Nanobody swaps against a Limnobacter Hpt domain-containing protein

Target sequence: MLYDPTEALTRIDNDLELLKMLIGVYLNERETYAHRLTKAYSAADWVELGNAAHNVKGASATIGLEMVREIAETLEKTCRTAPNVPSDKDIQSFQFLYEKLMDRLKQCESAMNQWLSGH

Starting nanobody, numbered sequentially like the target: QVQLVESGGGLVQAGGSLRLSCAASGYIEDIRIMGWFRQAPGKEREGVAAMSLINGGTLYADSVKGRFTISRDKGKNTVYLQMDSLKPEDTATYYCAAVDYRGDRSPQAHWGQGTQVTVSS

Folding the sequences together gives this model.
């Protein structure tokens, strides 16, 4: 998985030390993001799943982690626009996006660690 | 706009302690992370400690681990840096930084004016 924070850097005036700190905080919180998502999904709490996705979206945007941010945004929107009693198709969408987001969270860790070690 | 005000700096002997405060005011709803940087004369600014205001995750520079602790005042956007076992090498101007994110626009960084910490031998 490719992590390219070039655009995020330009938005904070190319402050490399600030970006490193932001990435480090993200890496230290990754298990918290994953736990909240899994807890909501396992409980079929789709409102909370949307809220957990919103949290991941915001954190990912801060460091320019686009592949995680975009899936988190899609999951958030899918949960929030679904009916109060979701259809089988809605639940299949929640499952697909949840699994994709969890996979992206796992894949991006090595890319971010590699970026930190090379900068 | 977001405004950051540092306080708590001063002169202290090696081995002593200081507690820095950084209070955020203005439009503070979207602040996600606050942290501390420092710069000694003739050196580049370096990160010291940071904390997520959303999830509570922290990060410390290796040079301060076990000696410095970042914390926050719940319900307020104030963070503290407890600095114990201070060394002359910790002498620097300490700056507070905050990073916000508002869903439809890019993150912005905000900086305080700094507070001087001087550690004498």
């Amino acid at each position: 998985m490719l992590y390219d924070p070039t655009e995020a850097l330009t938005r904070i005036d190319n402050d490399l030390e600030l970006l490193k700190m932001l990435i480090g905080v993200y890496l230290n919180e990754r298990e918290t993001y994953a736990h909240r998502l899994t807890k909501a999904y396992s409980a079929a709490d789709w409102v909370e799943l949307g809220n957990a996705a919103h949290n991941v979206k915001g954190a990912s945007a801060t460091i320019g982690l686009e592949m995680v941010r975009e899936i988190a945004e899609t999951l958030e929107k899918t949960c929030r626009t679904a009916p109060n009693v979701p259809s089988d198709k809605d639940i299949q969408s929640f499952q697909f996006l949840y699994e994709k987001l969890m996979d992206r969270l796992k894949q991006c860790e090595s890319a971010m660690n590699q970026w930190l070690s090379g900068h | 706009q977001v405004q950051l005000v540092e306080s708590g700096g001063g002169l202290v002997q090696a081995g002593g302690s200081l507690r820095l405060s950084c209070a955020a005011s203005g439009y503070i709803e979207d602040i996600r992370i606050m942290g501390w940087f420092r710069q000694a004369p003739g050196k580049e600014r370096e990160g010291v400690a940071a904390m997520s205001l959303i999830n509570g995750g922290t990060l410390y520079a290796d040079s301060v681990k076990g000696r410095f602790t970042i914390s926050r005042d719940k319900g307020k956007n104030t963070v503290y840096l407890q600095m114990d076992s201070l060394k002359p090498e910790d002498t620097a101007t300490y700056y507070c930084a905050a990073v916000d994110y508002r869903g439809d626009r890019s993150p912005q960084a905000h900086w305080g004016q700094g507070t001087q910490v001087t550690v004498s031998s």

All structures and outcomes here are computed predictions, and none was measured in an experiment.

1. The binder's Gly57, in CDR2, makes a backbone hydrogen bond with target Glu29. Could Gly57 to Ala weaken the interaction? Yes, it is predicted to. Alanine rests against target Asn28, but the backbone bond disappears, as do two hydrogen bonds from binder Arg32 and Asn55. The loop may need glycine's small size or backbone freedom.

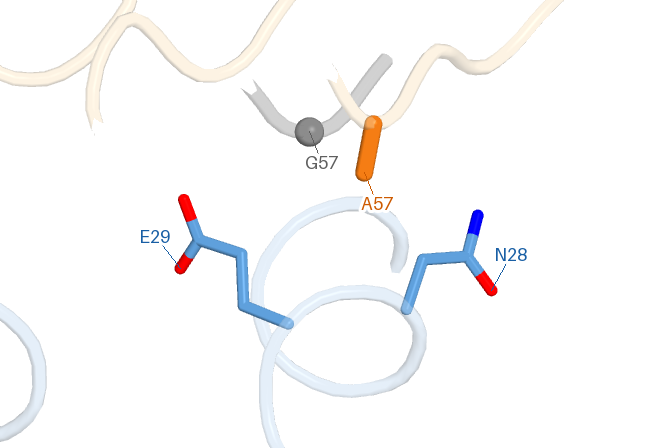
Gly57 to Ala near target Asn28 and Glu29, with old side chains gray, new ones orange and target residues blue. Each close-up shows one of several predicted models, with close polar atoms joined by dashes; the text goes by what most predictions agree on, which may be fewer bonds.

2. In CDR2, Ser52 hydrogen-bonds to target Glu29, and Leu59 lies against target Met21, Gly24 and Val25. Is the mutant with Ser52 to Phe and Leu59 to Lys predicted to bind more strongly? No, far more weakly. It cannot be placed reliably on the target, so either the bulky ring or the new charge could be responsible.

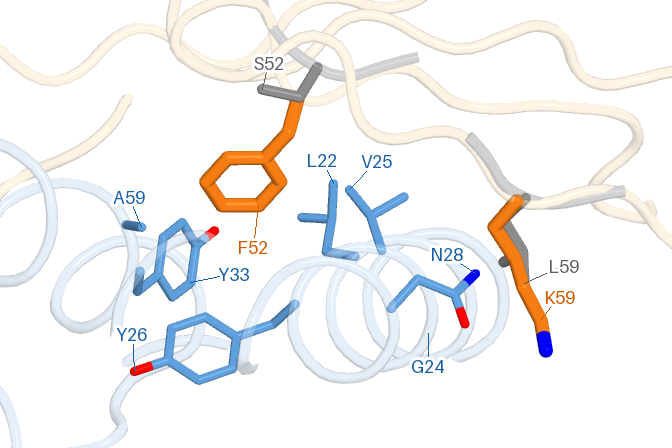
Ser52 to Phe and Leu59 to Lys, with target Gly24, Val25 and Asn28.

3. Ser52 offers its hydroxyl to target Glu29. After Ser52 to Gly, should the binder attach better? Yes, it is predicted to. Glycine only grazes target Val25 and Glu29, while binder Asn55 trades its hydrogen bond to Glu29 for contact with target Tyr33. Extra room may let CDR2 settle better, outweighing two lost bonds. This mutant becomes the incumbent, the design that new swaps build on and are compared with.

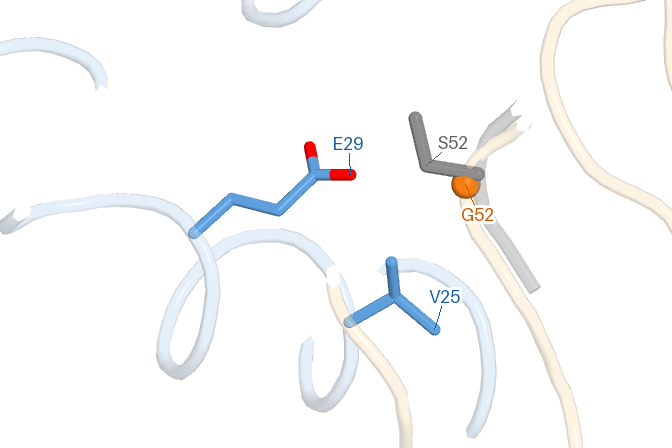
Ser52 to Gly near target Val25 and Glu29.

4. Arg32 in CDR1 meets target Gly58, and Gly56 in CDR2 brushes target Glu29. Could Arg32 to Val with Gly56 to Leu weaken the interaction? Yes, the prediction is weaker binding. Valine only skims target Thr62, and leucine adds little at Glu29. Lost reach or a stiffer loop could explain it.

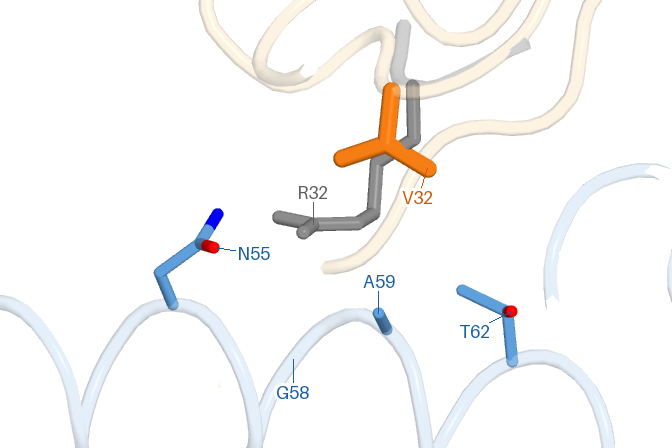
Arg32 to Val near target Gly58 and Thr62.

5. Gly52 lightly touches target Val25 and Glu29, while Arg105 in CDR3 has no lasting partner. Is the mutant with Gly52 to Ser and Arg105 to Tyr predicted to bind more strongly? No, more weakly. Ser52 and binder Asn55 regain their hydrogen bonds to Glu29, and tyrosine finds no steady contact. This fits the earlier preference for glycine, though the tyrosine may contribute.

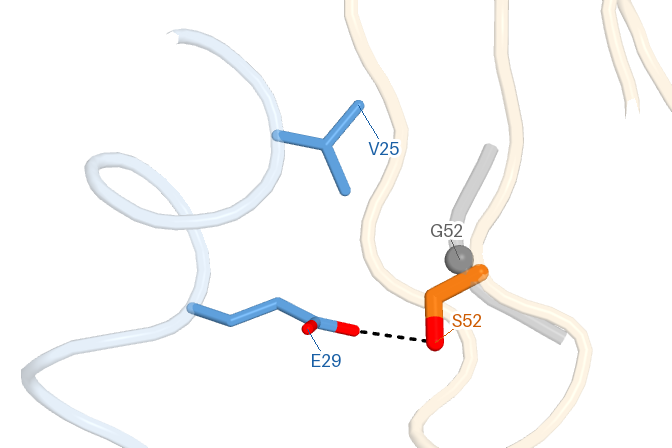
Gly52 to Ser near target Val25 and Glu29.

6. Gly57 and Thr58 make backbone hydrogen bonds with target Glu29 and Asn28, respectively. After Gly57 to Val and Thr58 to Tyr, should the binder attach better? No, it is expected to attach less well. Valine contacts both target residues and tyrosine grazes Asn28, but both bonds vanish. Bulkier side chains probably hold the backbone away from the helix.

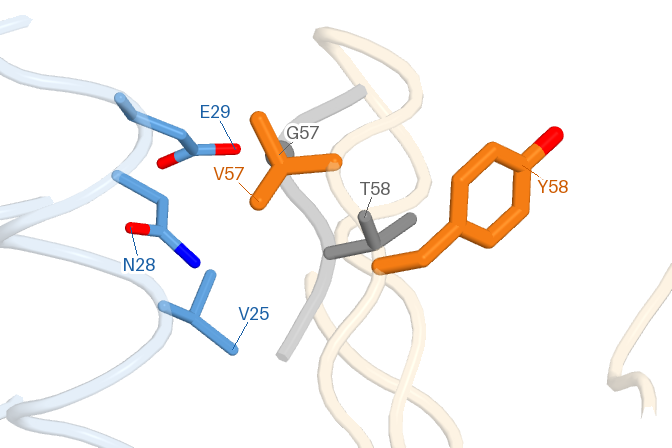
Gly57 to Val and Thr58 to Tyr near target Asn28 and Glu29.

7. Gly57 bonds to target Glu29, and Arg105 remains unengaged. Could Gly57 to Tyr with Arg105 to Tyr weaken the interaction? Yes, the predicted loss is large. Tyr105 gains a backbone hydrogen bond with target Arg11 and touches target Ala61 and Arg69. However, Tyr57 leans on target Asn28, and positions 57 and 58 lose their backbone bonds, making CDR2 the likelier cause.

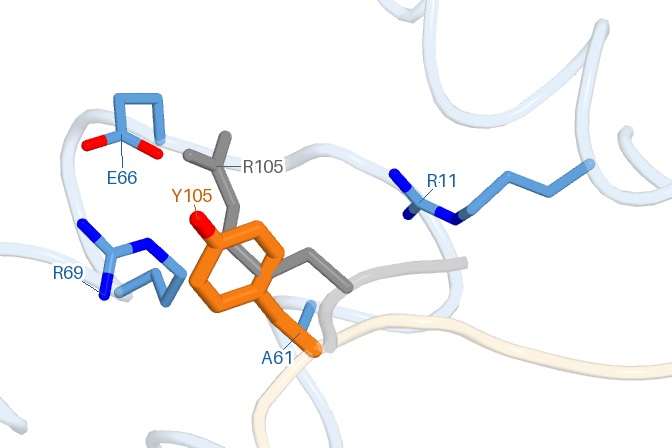
Arg105 to Tyr near target Arg11, Ala61 and Arg69.

8. Val99 in CDR3 nestles against target Leu18 and Leu22. Is the Val99 to Phe mutant predicted to bind more strongly? No, far more weakly. The ring meets the same leucines, so the contacts do not explain the drop. The space may be too tight for an aromatic.

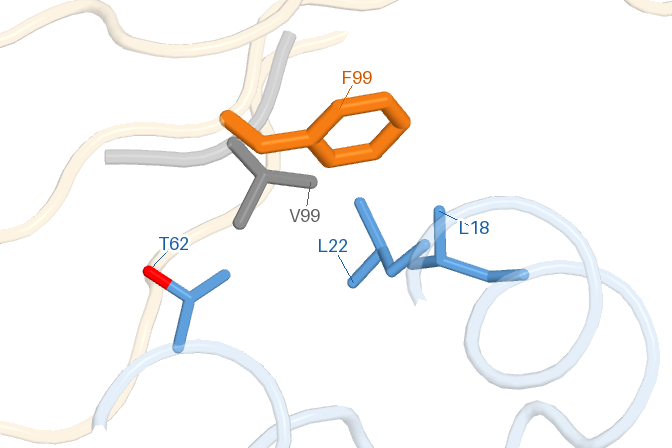
Val99 to Phe near target Leu18 and Leu22.

9. In CDR3, Arg105 has no steady partner and Pro107 touches target Arg11. After Arg105 to Tyr and Pro107 to Leu, should the binder attach better? No, the prediction is about as before. Tyrosine makes a backbone hydrogen bond with Arg11, and leucine also reaches target Ala8, Ile12 and Thr62. Binder Ser106 loses Arg11, perhaps offsetting these gains. The incumbent stays.

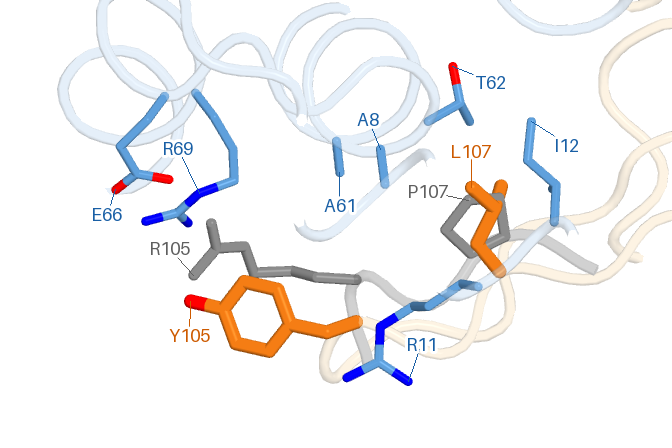
Arg105 to Tyr and Pro107 to Leu near target Ala8, Arg11, Ile12 and Thr62.

10. Leu59 covers target Met21 and Gly24. Could Leu59 to Ser weaken the interaction? Unlikely; predicted binding stays similar. Serine sits against target Gly24 and Val25, suggesting that a large hydrophobic side chain is dispensable here. The swap is not kept.

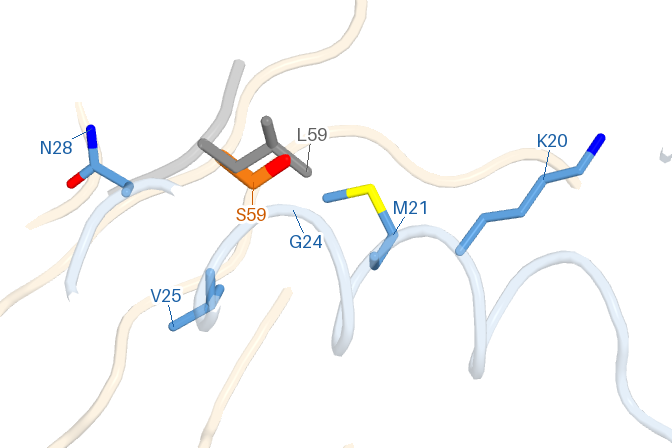
Leu59 to Ser near target Met21, Gly24 and Val25.

11. Pro107 rests on target Arg11, while Arg105 holds nothing steadily. Is the mutant with Arg105 to Gln and Pro107 to Leu predicted to bind more strongly? No, it appears comparable. Glutamine brushes Arg11, and leucine adds target Ile12 and Thr62. This stretch seems tolerant without rewarding extra contact, and the incumbent stands.

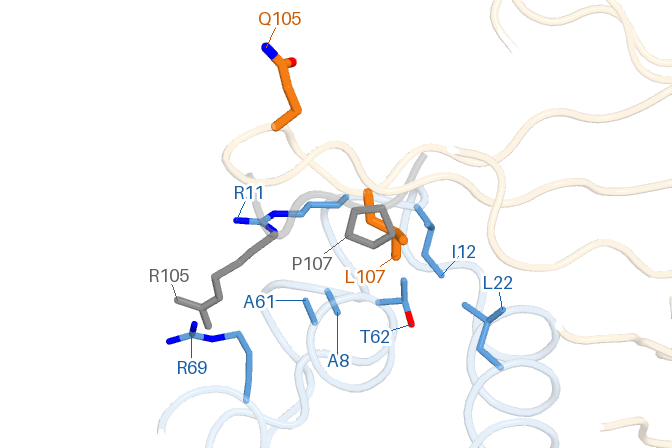
Arg105 to Gln and Pro107 to Leu near target Arg11, Ile12 and Thr62.

12. Arg32 touches target Gly58. Binder Asn55, in CDR2, lies against target Glu29 and Tyr33 and hydrogen-bonds to the target's own Asn55. After Arg32 to Gly and Asn55 to Gly, should the binder attach better? No, it is modelled as attaching less well. Gly32 has no steady contact, and Gly55 makes only a backbone bond with Glu29. Either missing side chain could matter.

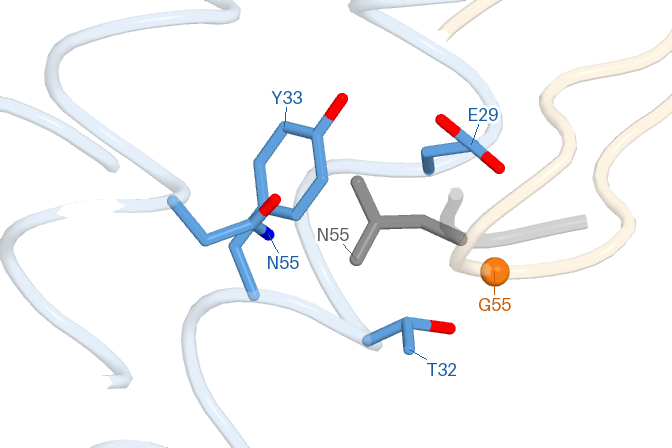
Asn55 to Gly near target Glu29, Tyr33 and Asn55.

13. Val99 sits against target Leu18 and Leu22. Could Val99 to Trp weaken the interaction? Yes, a large loss is predicted. Like phenylalanine, tryptophan finds no new partners, which strengthens the inference that this hydrophobic spot has little spare room.

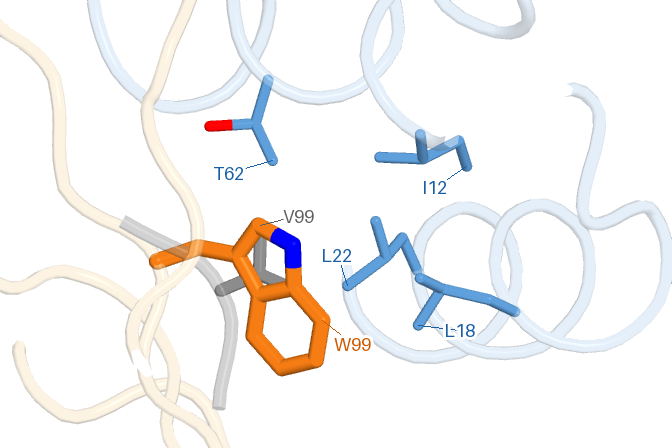
Val99 to Trp near target Leu18 and Leu22.

14. Binder Asn55 spans target Glu29, Tyr33 and Asn55. Is the Asn55 to Thr mutant predicted to bind more strongly? No, more weakly. Threonine hydrogen-bonds to Glu29 and touches target Thr32, but misses the target's Tyr33 and Asn55. Binder Gly57 also loses its backbone bond, so the branched side chain may shift the loop.

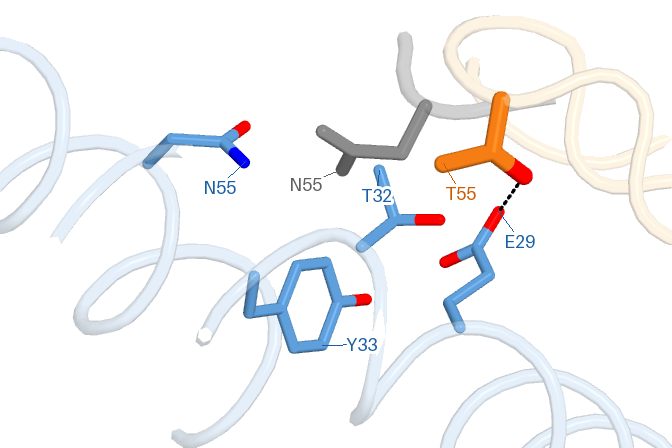
Asn55 to Thr near target Glu29, Thr32, Tyr33 and Asn55.

15. Binder Asn55 hydrogen-bonds to target Asn55, and Thr58 has a backbone bond with target Asn28. After Asn55 to Glu and Thr58 to Ser, should the binder attach better? No, it is expected to attach about as before. Both bonds survive, and glutamate retains target Glu29 and Tyr33 while adding Thr32. Preserved geometry probably explains the tie, and neither swap is kept.

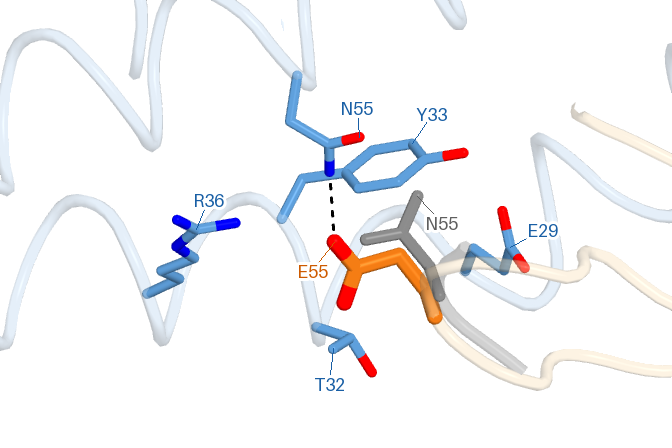
Asn55 to Glu near target Glu29, Thr32, Tyr33 and Asn55.

16. Ile33 in CDR1 contacts target Leu22 and Val25, and Tyr101 in CDR3 lies over target Gly58 and Ala61. Could Ile33 to Val with Tyr101 to Gln weaken the interaction? Unlikely; it is predicted to strengthen it. Valine keeps both partners, while glutamine only skims the target's Gly58, Ala61 and Thr62. Less bulk may ease the fit, but the contacts give no clear reason and neither swap can be credited alone. This mutant becomes the incumbent.

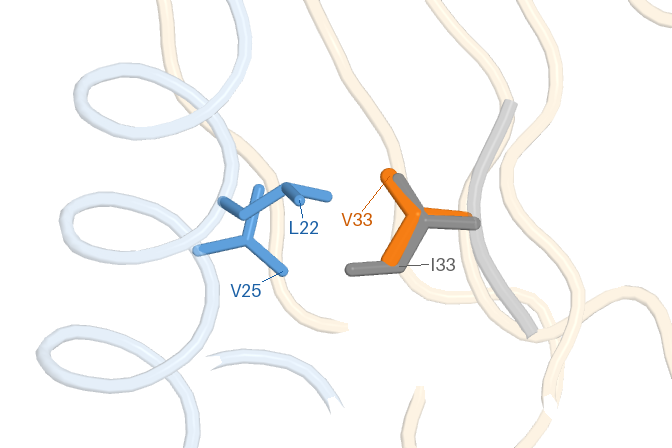
Ile33 to Val near target Leu22 and Val25.

17. Binder Asn55 still engages target Glu29, Tyr33 and Asn55, while Asp100 in CDR3 has no stable contact. Is the mutant with Asn55 to Thr and Asp100 to Ser predicted to bind more strongly? No, more weakly. Serine stays unengaged. Threonine bonds to Glu29 instead of target Asn55, and binder Gly56 and Gly57 lose their backbone bonds to Glu29, again suggesting a displaced loop.

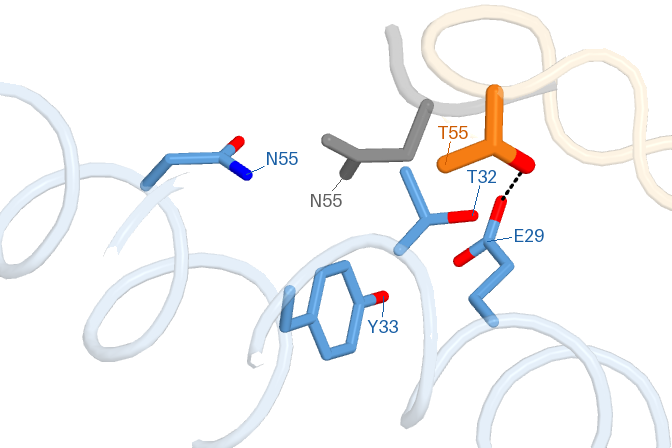
Asn55 to Thr near target Glu29, Thr32 and Tyr33.

18. Gly52 grazes target Val25 and Glu29, and Gly57 bonds to Glu29. After Gly52 to Asp and Gly57 to Tyr, should the binder attach better? No, it is predicted to attach far less well. Aspartate puts a negative charge beside Glu29, and tyrosine presses on target Asn28 and Glu29 without the backbone bond. Repulsion and crowding may both contribute.

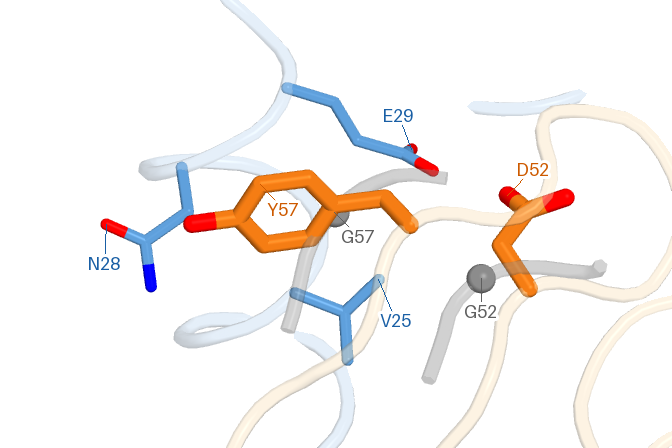
Gly52 to Asp and Gly57 to Tyr near target Val25, Asn28 and Glu29.

19. Binder Asn55 touches target Glu29 and Tyr33 and bonds to target Asn55. Could Asn55 to Thr alone weaken this incumbent's interaction? Yes, that is the prediction. Threonine again bonds to Glu29 while binder Gly56 and Gly57 let go of it, apparently a poor exchange. The loss therefore occurs without the Asp100 swap.

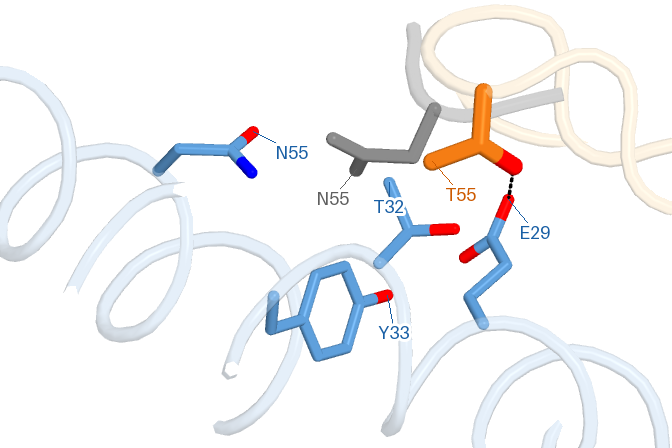
Asn55 to Thr near target Glu29, Thr32, Tyr33 and Asn55.

The best design carries Ile33 to Val, Ser52 to Gly and Tyr101 to Gln. It has a confidently modelled interface and is predicted to bind better than the start.

Final sequence: QVQLVESGGGLVQAGGSLRLSCAASGYIEDIRVMGWFRQAPGKEREGVAAMGLINGGTLYADSVKGRFTISRDKGKNTVYLQMDSLKPEDTATYYCAAVDQRGDRSPQAHWGQGTQVTVSS

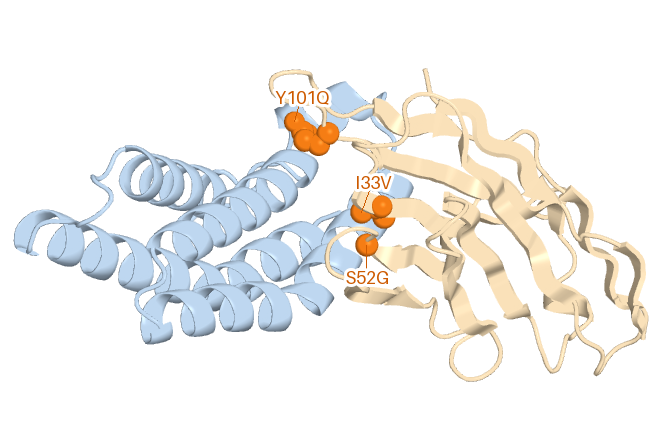
The final complex, with the target pale blue, the binder pale orange and changed side chains as orange spheres.

Against this target, the predictions favor a compact CDR2 beside the helix bearing Asn28 and Glu29. That means glycine at binder positions 52 and 57, and intact backbone bonds from positions 56 to 58. Binder position 55 suits a polar side chain that reaches target Tyr33 and Asn55: asparagine, or glutamate as tested alongside Ser58.

The target's hydrophobic Leu18, Leu22 and Val25 suit small aliphatic partners, here binder Val99 and Val33, the latter favored together with Gln101. Binder Arg32 seems worth keeping, though it was only replaced in double mutants. The binder's Phe37 and Ala50 cover target Met21, and its Arg45 forms a salt bridge with target Asp15, but these three were never varied. Positions 59, 105 and 107 appear more forgiving.

The predictions disfavor aromatics at binder position 99, side chains at 57, threonine at 55 and probably negative charge at 52. They also disfavor extra contacts gained at the cost of CDR2's backbone bonds.